# Design review: a nanobody against a DinB-like domain-containing protein

The target was a DinB-like domain-containing protein from Bacillales, possibly a single domain of it.

Target sequence: MQRKTLNVEALPGFEPEIGRWIWGLEEVRRTILKRLAGIRYEHLNHKAAGRQSIGSLLYHIALIEADWLYVEVLESDWDPKIKACFPWDHRTEDNHLSEVPDQSLDEHLHRMQRVRHELLAHFRGMDLSDWRRPRQLEPYDVTPEWVIYHLIEHESHHRGQIFQLLRELEQA

Starting nanobody, numbered sequentially along the chain: EVQLVESGGGLVQAGGSLRLFCAASGFTFSKARMAWLRQAPGKRREWVALIRFETNPNYADSVKDRFTISRDNAKNTVSLQMNSLKPEDTAIYFCARRPLDDYVLWGQGTQVTVSS

Computed backbone of the complex, before any changes:
């Protein structure tokens, strides 16, 4: 009997330690994309009172990833081509997510892929000394290592919200 | 020791302009994201504008193309130019040092009142 093996394997093209963390980030994304396969347009864009749509959550995930990449990791303003992917730059103060106009799943996935492509490119070129070098920002010092941890945590949190919303919509 | 002091508010006719200022002290200003938020009576505070370093500002849709956020790292100030003001812009305006997640520092705010 062939047993299933659950393992974390460093993605090729990175320093091995970095590649193990990137595996985690990619795995969270993979599970979201798998669950959203075939989602109805109306479900993707459905807005309940007091809650954001699944589409708005996807937009927010990509926006936060871009901001942590450019500001915290690269200590720079956003690349204009990436900024162009975010025409609705609404943020709420109390962790209330930005609401965005209705879009297709493919439009959301393209935005997410554009940001992820840039993130992966910058981390592929990173050595371990830079991976652990603190960026001195206000109000914190933060390492690229911590940023990847945070992005995994952040996307996982919103994955839970997305899955709950989808379950509710499928039960109606 | 961290202080943010807003100024420049007042009463203005609809269609008019105001410029708000925020003086910052007690931290390395050039390393902080800075933002403006506002709160109208009976409403939740809402985000208005964000500036990260010196370029690439972001705006709420309700103020886009009318408001301009800028910063002067030499003077440790962030400002908000508000043009084509509407009664809906009436609110207390707050300057904030904004990390992405949770640590938002508020000053006392400055009142903006737009009469029709």
């Amino acid at each position: 009997m062939q047993r299933k093996t659950l393992n974390v394997e460093a993605l090729p093209g990175f320093e091995p330690e970095i590649g193990r963390w990137i595996w985690g980030l990619e795995e969270v994304r993979r599970t979201i994309l798998k669950r959203l396969a075939g989602i109805r347009y109306e479900h993707l864009n459905h807005k309940a009172a007091g809650r954001q749509s699944i589409g708005s959550l996807l937009y927010h995930i990509a926006l936060i990833e871009a901001d942590w990449l450019y500001v915290e990791v690269l200590e720079s303003d956003w690349d204009p081509k990436i900024k162009a992917c975010f025409p609705w730059d609404h943020r709420t103060e109390d962790n209330h997510l930005s609401e965005v106009p209705d879009q297709s799943l493919d439009e959301h996935l393209h935005r997410m892929q554009r940001v992820r492509h840039e993130l992966l490119a910058h981390f592929r070129g990173m050595d371990l000394s830079d991976w652990r070098r603190p960026r001195q920002l206000e109000p914190y010092d933060v390492t690229p290592e911590w940023v990847i941890y945070h992005l995994i945590e952040h996307e996982s949190h919103h994955r839970g919200q997305i899955f709950q919303l989808l379950r509710e919509l499928e039960q109606a | 020791e961290v202080q943010l002091v807003e100024s420049g508010g007042g009463l203005v006719q609809a269609g008019g302009s105001l410029r708000l200022f925020c003086a910052a002290s007690g931290f390395t200003f050039s390393k902080a994201r800075m933002a403006w938020l506002r709160q109208a009576p009976g409403k939740r505070r809402e985000w208005v504008a964000l500036i990260r370093f010196e370029t690439n500002p972001n705006y709420a849709d309700s103020v886009k193309d009318r408001f301009t956020i800028s910063r002067d790292n030499a003077k440790n100030t962030v400002s908000l130019q508000m043009n084509s003001l509407k009664p809906e812009d009436t609110a207390i305006y707050f300057c904030a040092r904004r990390p992405l997640d949770d640590y938002v520092l508020w000053g006392q705010g400055t009142q903006v009142t737009v009469s029709s």

All structures and effects described here came from computation, and none was measured by experiment.

## 1. Mutant R52G

Entry for R52G: relative to the starting nanobody, which served as the first parent sequence, predicted binding deteriorated sharply. Arg52 in CDR2 had formed a salt bridge with target Asp67 and rested against target Val71 and Trp78. With glycine, the nanobody could not be placed reliably. Those contacts probably outweighed any repulsion between the arginine and nearby target Lys83, and Arg52 stayed.

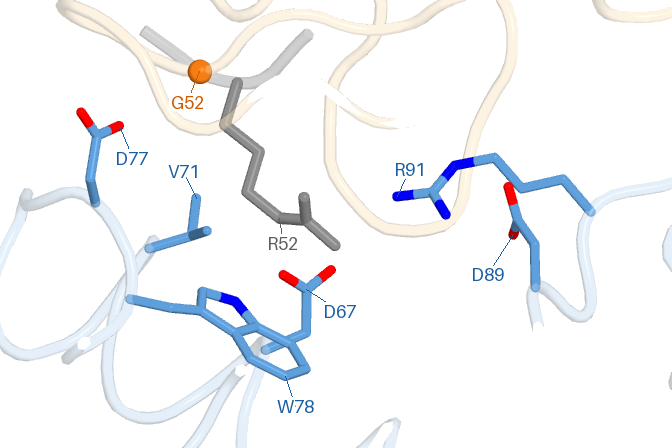
R52G near target Asp67, Val71 and Trp78, with the old side chain in gray, the new residue in orange and target residues in blue. In every panel, a dashed line is a polar contact in that particular model; the text counts only contacts that most of the models share.

## 2. Mutant D101E

D101E versus the parent sequence in predicted binding: advantage to the mutant. Asp101 in CDR3 had made no consistent contact, whereas glutamate hydrogen-bonded to target Trp68 and His150 and packed against them. Since the charge was the same, the extra methylene probably supplied the reach needed to meet these rings. D101E became part of the parent sequence.

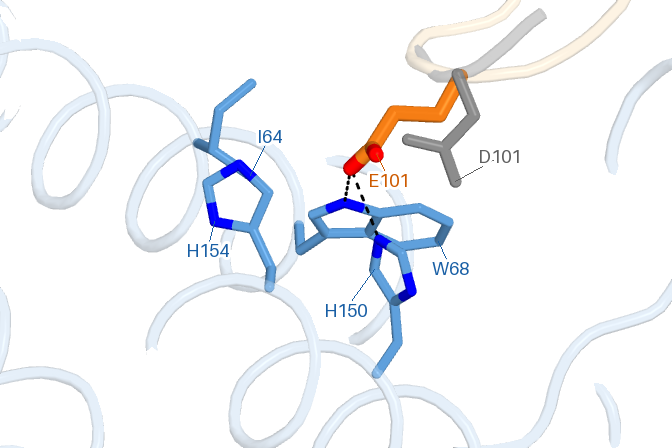
D101E with target Ile64, Trp68, His150 and His154.

## 3. Mutant R33Y

Binding-wise, the R33Y mutant was predicted to be severely impaired. Arg33 in CDR1 had formed salt bridges with target Asp67 and Glu72 while lying against target Val71. The tyrosine version gave no dependable model of the complex. A neutral, rigid ring was presumably a poor substitute for a flexible cation beside these acids, and the replacement was dropped.

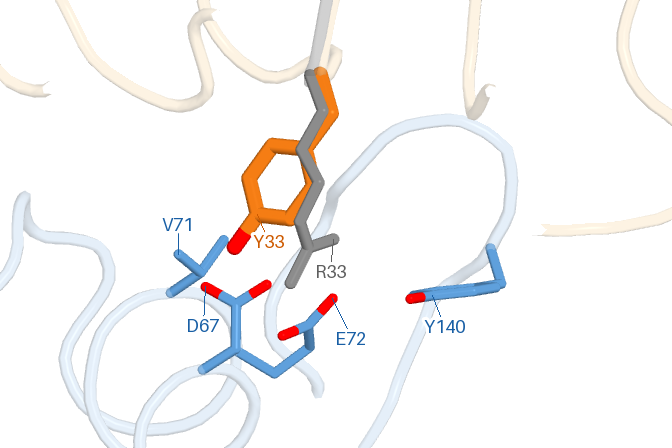
R33Y laid onto the parent's pose, beside target Asp67, Val71 and Glu72.

## 4. Mutant T55Y

Entry for T55Y: against the parent sequence, computed binding fell steeply. Thr55 in CDR2 had hydrogen-bonded to target Asp77 through its backbone and its side chain. With tyrosine, the binding orientation became uncertain. Its hydroxyl lies much farther from the backbone and probably could not reproduce this close-range arrangement. Threonine was retained.

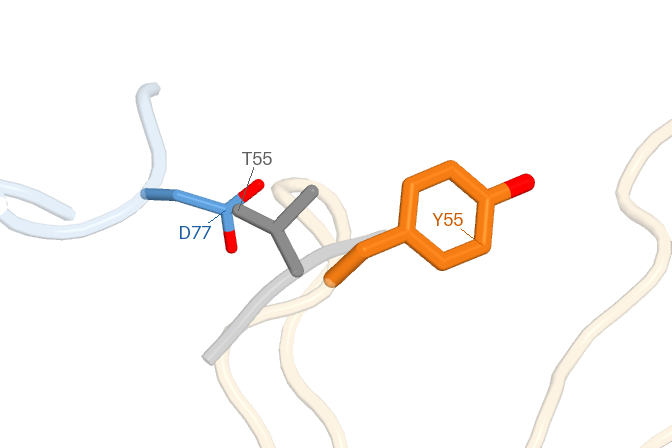
T55Y superimposed on the parent's pose, next to target Asp77.

## 5. Mutant P99S

P99S versus the parent sequence in modelled binding: roughly a tie. Pro99 in CDR3 had rested on target Pro139. Serine kept that contact and added target Tyr140, while binder Glu101 lost its packing against target His150. The gain and loss may have offset each other, and the proline ring appeared dispensable here. The replacement was not carried forward.

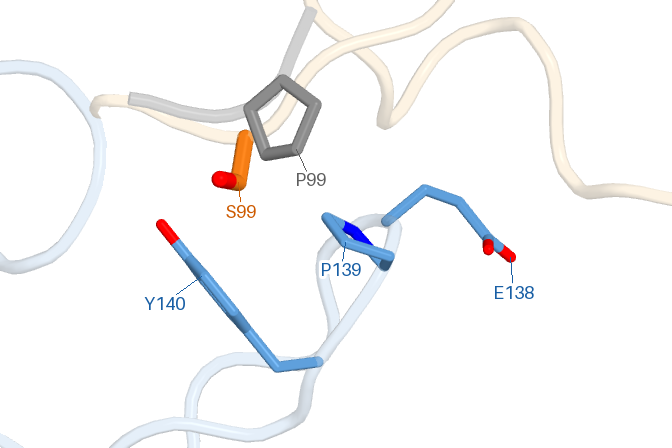
P99S with target Glu138, Pro139 and Tyr140.

## 6. Mutant N56Q

In predicted binding, the N56Q mutant was heavily impaired. Asn56 in CDR2 had hydrogen-bonded to the backbone of target Trp78 and leaned on target Lys83. Glutamine preserved this and added packing against target Asp77 and Trp78, but binder Glu54 lost its backbone hydrogen bond to target Asp77. The longer side chain may have displaced the loop despite touching more of the target. Asn56 stayed.

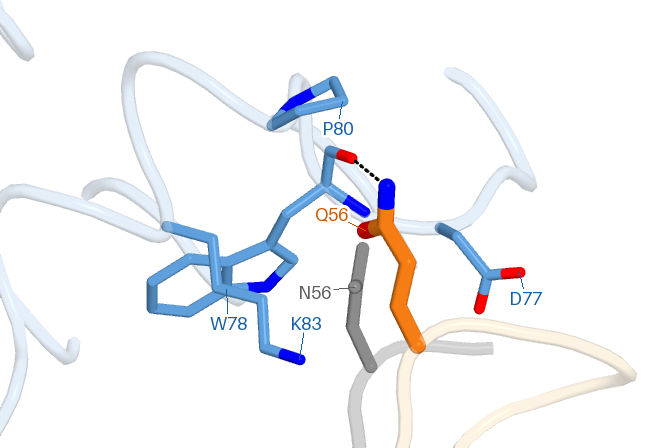
N56Q among target Asp77, Trp78, Pro80 and Lys83.

## 7. Mutant L100F

Entry for L100F: relative to the parent sequence, expected binding deteriorated greatly. Leu100 in CDR3 had nestled against target Ile64, Asp67 and Trp68, and no trustworthy arrangement emerged with phenylalanine. Both residues are hydrophobic, so the likely difficulty was the size and flat shape of the ring. Leucine was kept.

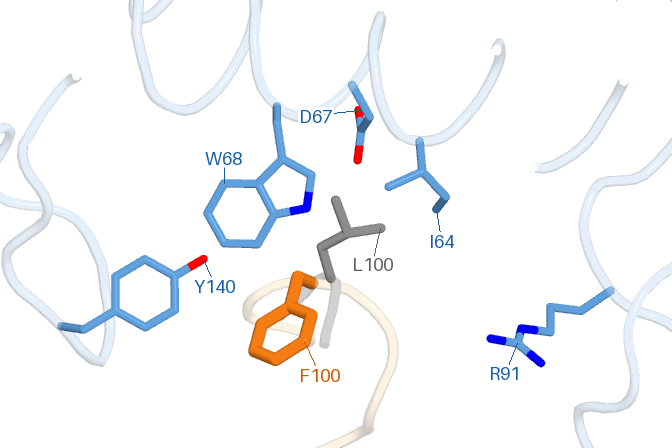
L100F near target Ile64, Asp67 and Trp68.

## 8. Mutant R33K

R33K versus the parent sequence in predicted binding: a large advantage to the parent. Like arginine, lysine at this CDR1 position formed salt bridges with target Asp67 and Glu72 and contacted target Val71. However, binder Thr28 lost its backbone hydrogen bond to target Glu138. That explained the size of the drop only partly, although arginine's broader guanidinium group may have held the acids in a better geometry. The replacement was discarded.

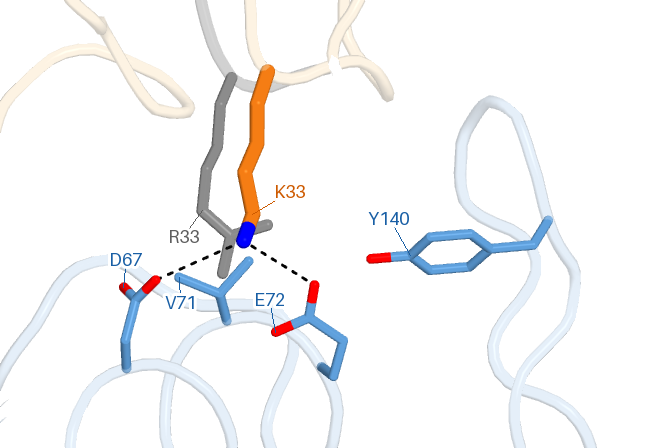
R33K with target Asp67, Val71, Glu72 and Tyr140.

## 9. Mutant P57F

Binding-wise, the P57F mutant was computed to be much weaker. Pro57 in CDR2 had only grazed target Lys83, whereas phenylalanine made a backbone hydrogen bond to it. Nearby, a backbone hydrogen bond to target Asp77 shifted from binder Phe53 to binder Asn56, which lost its bond to the backbone of target Trp78. Removing proline's constraint probably let the loop settle less favorably, and Pro57 remained.

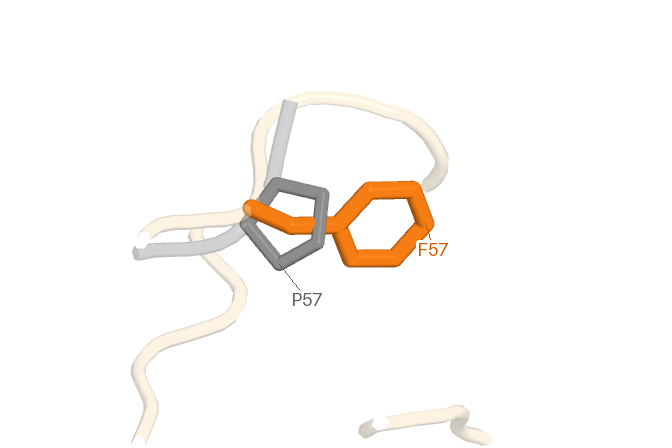
P57F, with no target residue close enough to be drawn.

## 10. Mutant R52M

Entry for R52M: compared with the parent sequence, predicted binding worsened severely. Methionine preserved this CDR2 position's packing against target Val71 and Trp78, but lost the salt bridge and packing with target Asp67. Binder Phe53 and Thr55 also lost backbone hydrogen bonds to target Asp77, and binder Glu101 stopped packing against target His150. A new hydrogen bond from binder Asn56 to target Lys83 did not compensate. Together with R52G, this suggested that the position needed charge as well as length. Arginine was retained.

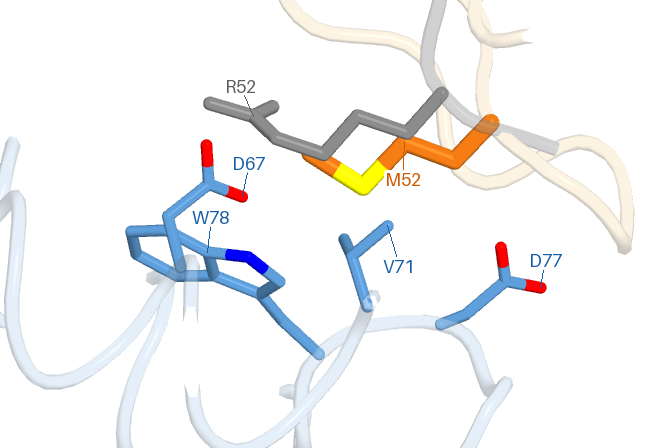
R52M beside target Asp67, Val71, Asp77 and Trp78.

## 11. Mutant K31F

K31F versus the parent sequence in modelled binding: the parent led by a wide margin and was kept. Lys31 in CDR1 had lain along target Leu137, with a hydrogen bond joining its backbone to that of target Glu138. Phenylalanine left the complex poorly defined. Although the bond involved no side chain, a bulky ring may have hindered the close approach it required.

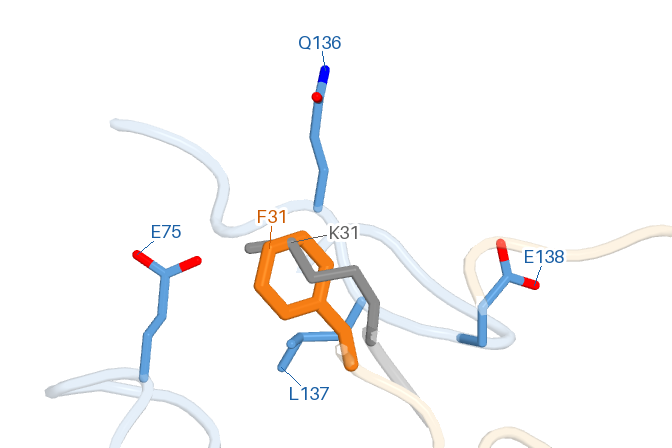
K31F laid onto the parent's pose, near target Glu75, Gln136, Leu137 and Glu138.

## 12. Mutant N58S

For binding, the N58S mutant was predicted to be strongly impaired. Asn58 in CDR2 had made only glancing contact with target Lys83 and Asp89. Serine packed against that aspartate, but over in CDR1, Thr28 lost its backbone hydrogen bond to target Glu138. The local contacts did not explain so large a decline. Asparagine stayed.

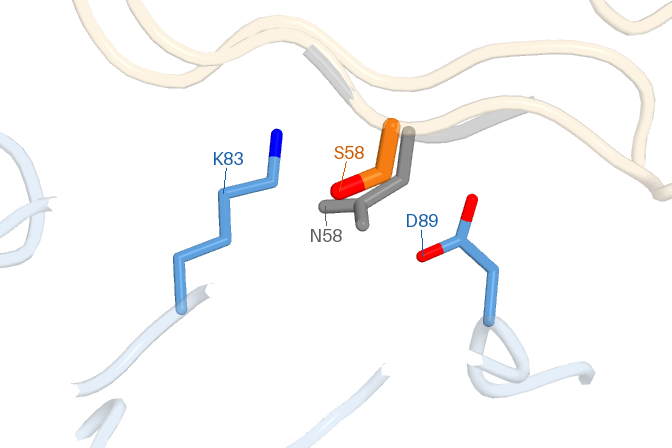
N58S with target Lys83 and Asp89.

## 13. Mutant R98Y

Entry for R98Y: relative to the parent sequence, predicted binding improved. Arg98 in CDR3 had brushed target Arg91 and Thr92, and tyrosine only skimmed the former, so the contacts offered no clear explanation. Removing a positive charge near target Arg91 may have eased repulsion, or the ring may have steadied the loop. R98Y joined D101E in the parent sequence.

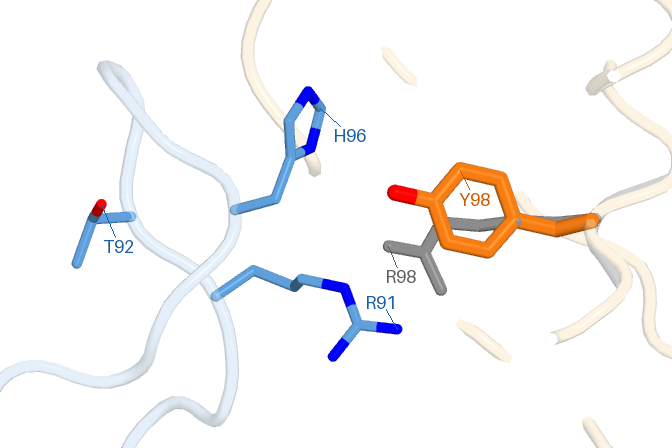
R98Y near target Arg91, Thr92 and His96.

## 14. Mutant P57I

P57I versus the updated parent sequence in computed binding: advantage to the parent. Pro57 in this parent made a backbone hydrogen bond to target Lys83, which isoleucine preserved. Binder Arg45 and Asn56 gained packing against target Glu93 and Trp78, respectively. As with P57F, though, the backbone bond to target Asp77 moved from binder Phe53 to Asn56, and the latter's bond to the backbone of target Trp78 disappeared. The recurrence suggested that proline shaped CDR2, and it was kept.

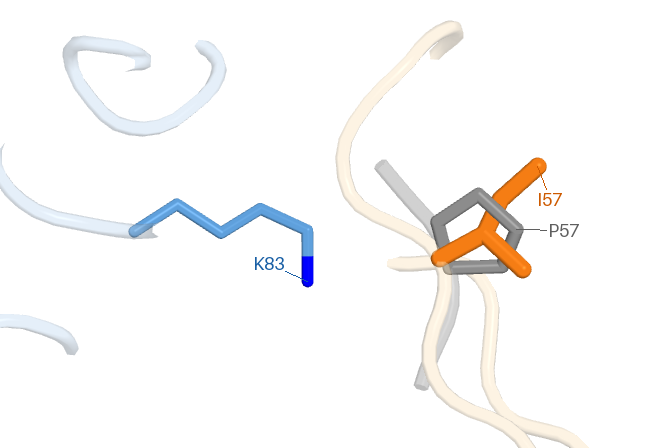
P57I next to target Lys83.

## 15. Mutant R33K in the D101E+R98Y background

Binding-wise, the R33K mutant was again predicted to be greatly impaired. Arg33 had still paired with target Asp67 and Glu72 and touched target Val71, but this time lysine yielded no reliable placement. Along with the earlier replacements here, this implied a need for arginine's shape in addition to its charge. The parent sequence stood.

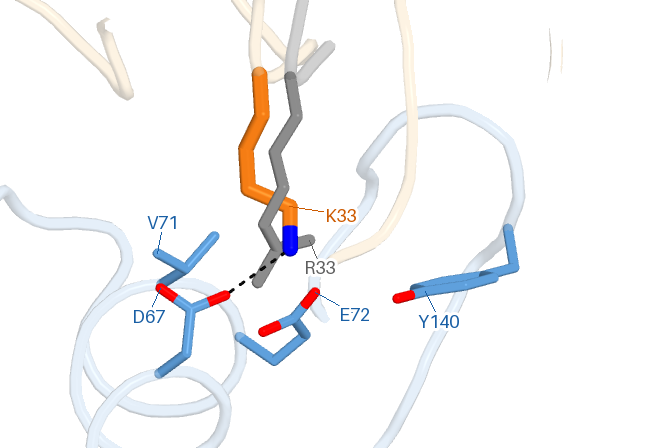
R33K beside target Asp67, Val71, Glu72 and Tyr140.

## 16. Mutant D102Y

Entry for D102Y: against the parent sequence, modelled binding deteriorated sharply. Asp102 in CDR3 had sat against target Pro139. Tyrosine instead contacted target Trp68 and Tyr140, and binder Glu101 lost its packing against that tryptophan. The new ring may have competed with its neighbor for the same surface. The replacement was not adopted.

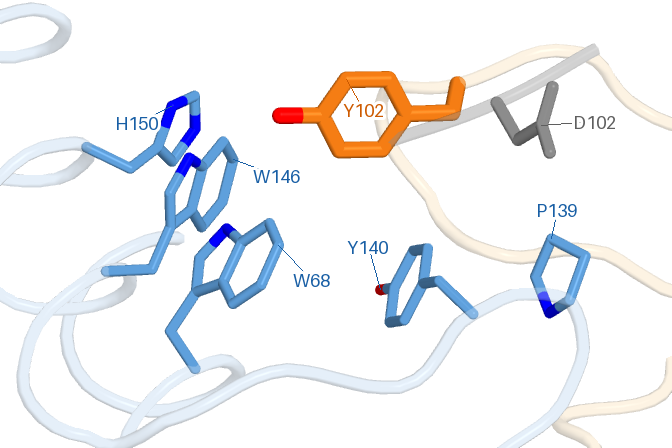
D102Y with target Trp68, Pro139 and Tyr140.

## 17. Mutant F27N

F27N versus the parent sequence in expected binding: a large advantage to the parent. Phe27 in CDR1 had pressed against target Glu138, and asparagine left the nanobody's position unresolved. An aromatic residue here often supports the fold of CDR1, so a small polar one may have cost both the contact and the loop's shape. Phe27 remained.

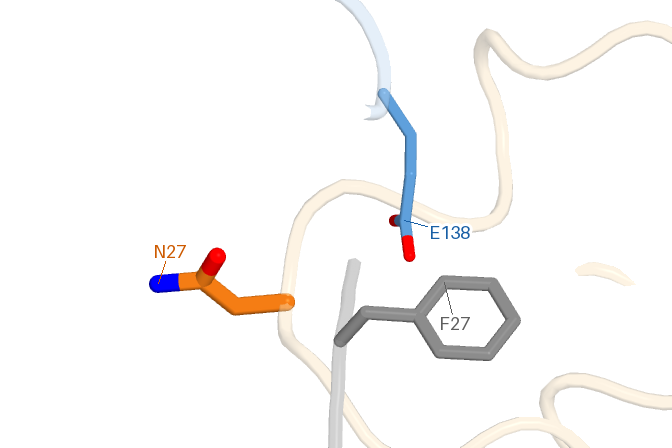
F27N beside target Glu138.

## 18. Mutant K31I

In predicted binding, the K31I mutant was severely impaired. Binder Lys31 had provided packing against target Leu137 and a backbone pairing with target Glu138, and isoleucine produced no convincing complex. As with phenylalanine, a hydrophobic neighbor did not make a hydrophobic replacement useful. Lysine's flexibility, or its charge near an acidic surface, may have mattered, and it was retained.

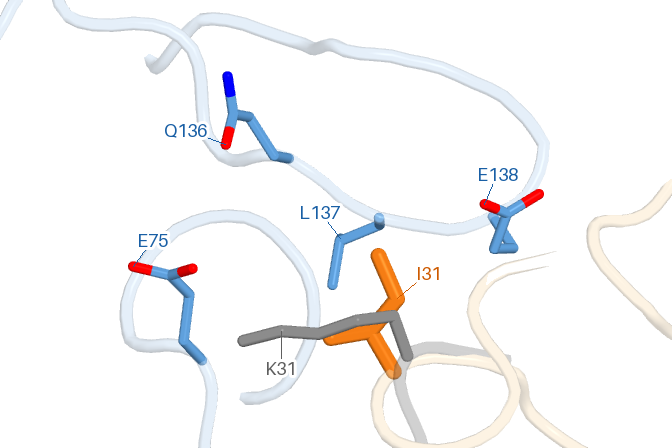
K31I superimposed on the parent's pose, near target Glu75, Gln136, Leu137 and Glu138.

## The final design and what the predictions favored

The best design was D101E+R98Y, which had a confidently modelled interface and was predicted to bind far better than the starting nanobody.

Final sequence: EVQLVESGGGLVQAGGSLRLFCAASGFTFSKARMAWLRQAPGKRREWVALIRFETNPNYADSVKDRFTISRDNAKNTVSLQMNSLKPEDTAIYFCARYPLEDYVLWGQGTQVTVSS

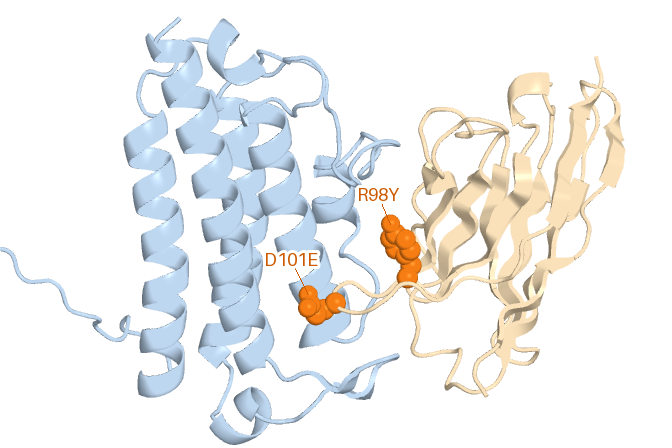
The whole final complex, with the target in pale blue, the binder in pale orange and the D101E+R98Y side chains as orange spheres.

The predictions favored arginine at binder positions 33 and 52, facing the acidic helical patch of target Asp67 and Glu72 and covering target Val71. In CDR2 they favored a loop that preserved its hydrogen bonds to target Asp77, Trp78 and Lys83, with compact polar side chains at Thr55 and Asn56, followed by Pro57 and Asn58. In CDR1, aromatic Phe27 and flexible Lys31 were preferred against target Leu137 and Glu138. Binder Thr28, Phe53 and Arg97, and framework residues Arg44 and Trp47, also contacted the target but were never varied.

The predicted gains came from CDR3, through tyrosine at 98 and glutamate at 101. In the final model, Glu101 packed against target Trp68 and Trp146 without its earlier hydrogen bonds, so reaching this aromatic patch seemed more important than any particular bond. Binder position 99 tolerated serine, while leucine at 100 and aspartate at 102 fared better than aromatic rings.

The predictions argued against removing either key arginine, replacing Pro57, making position 31 hydrophobic, or adding bulk at binder positions 55, 56, 100 and 102. They favored new contacts where the existing salt bridges, packing and loop hydrogen bonds stayed intact.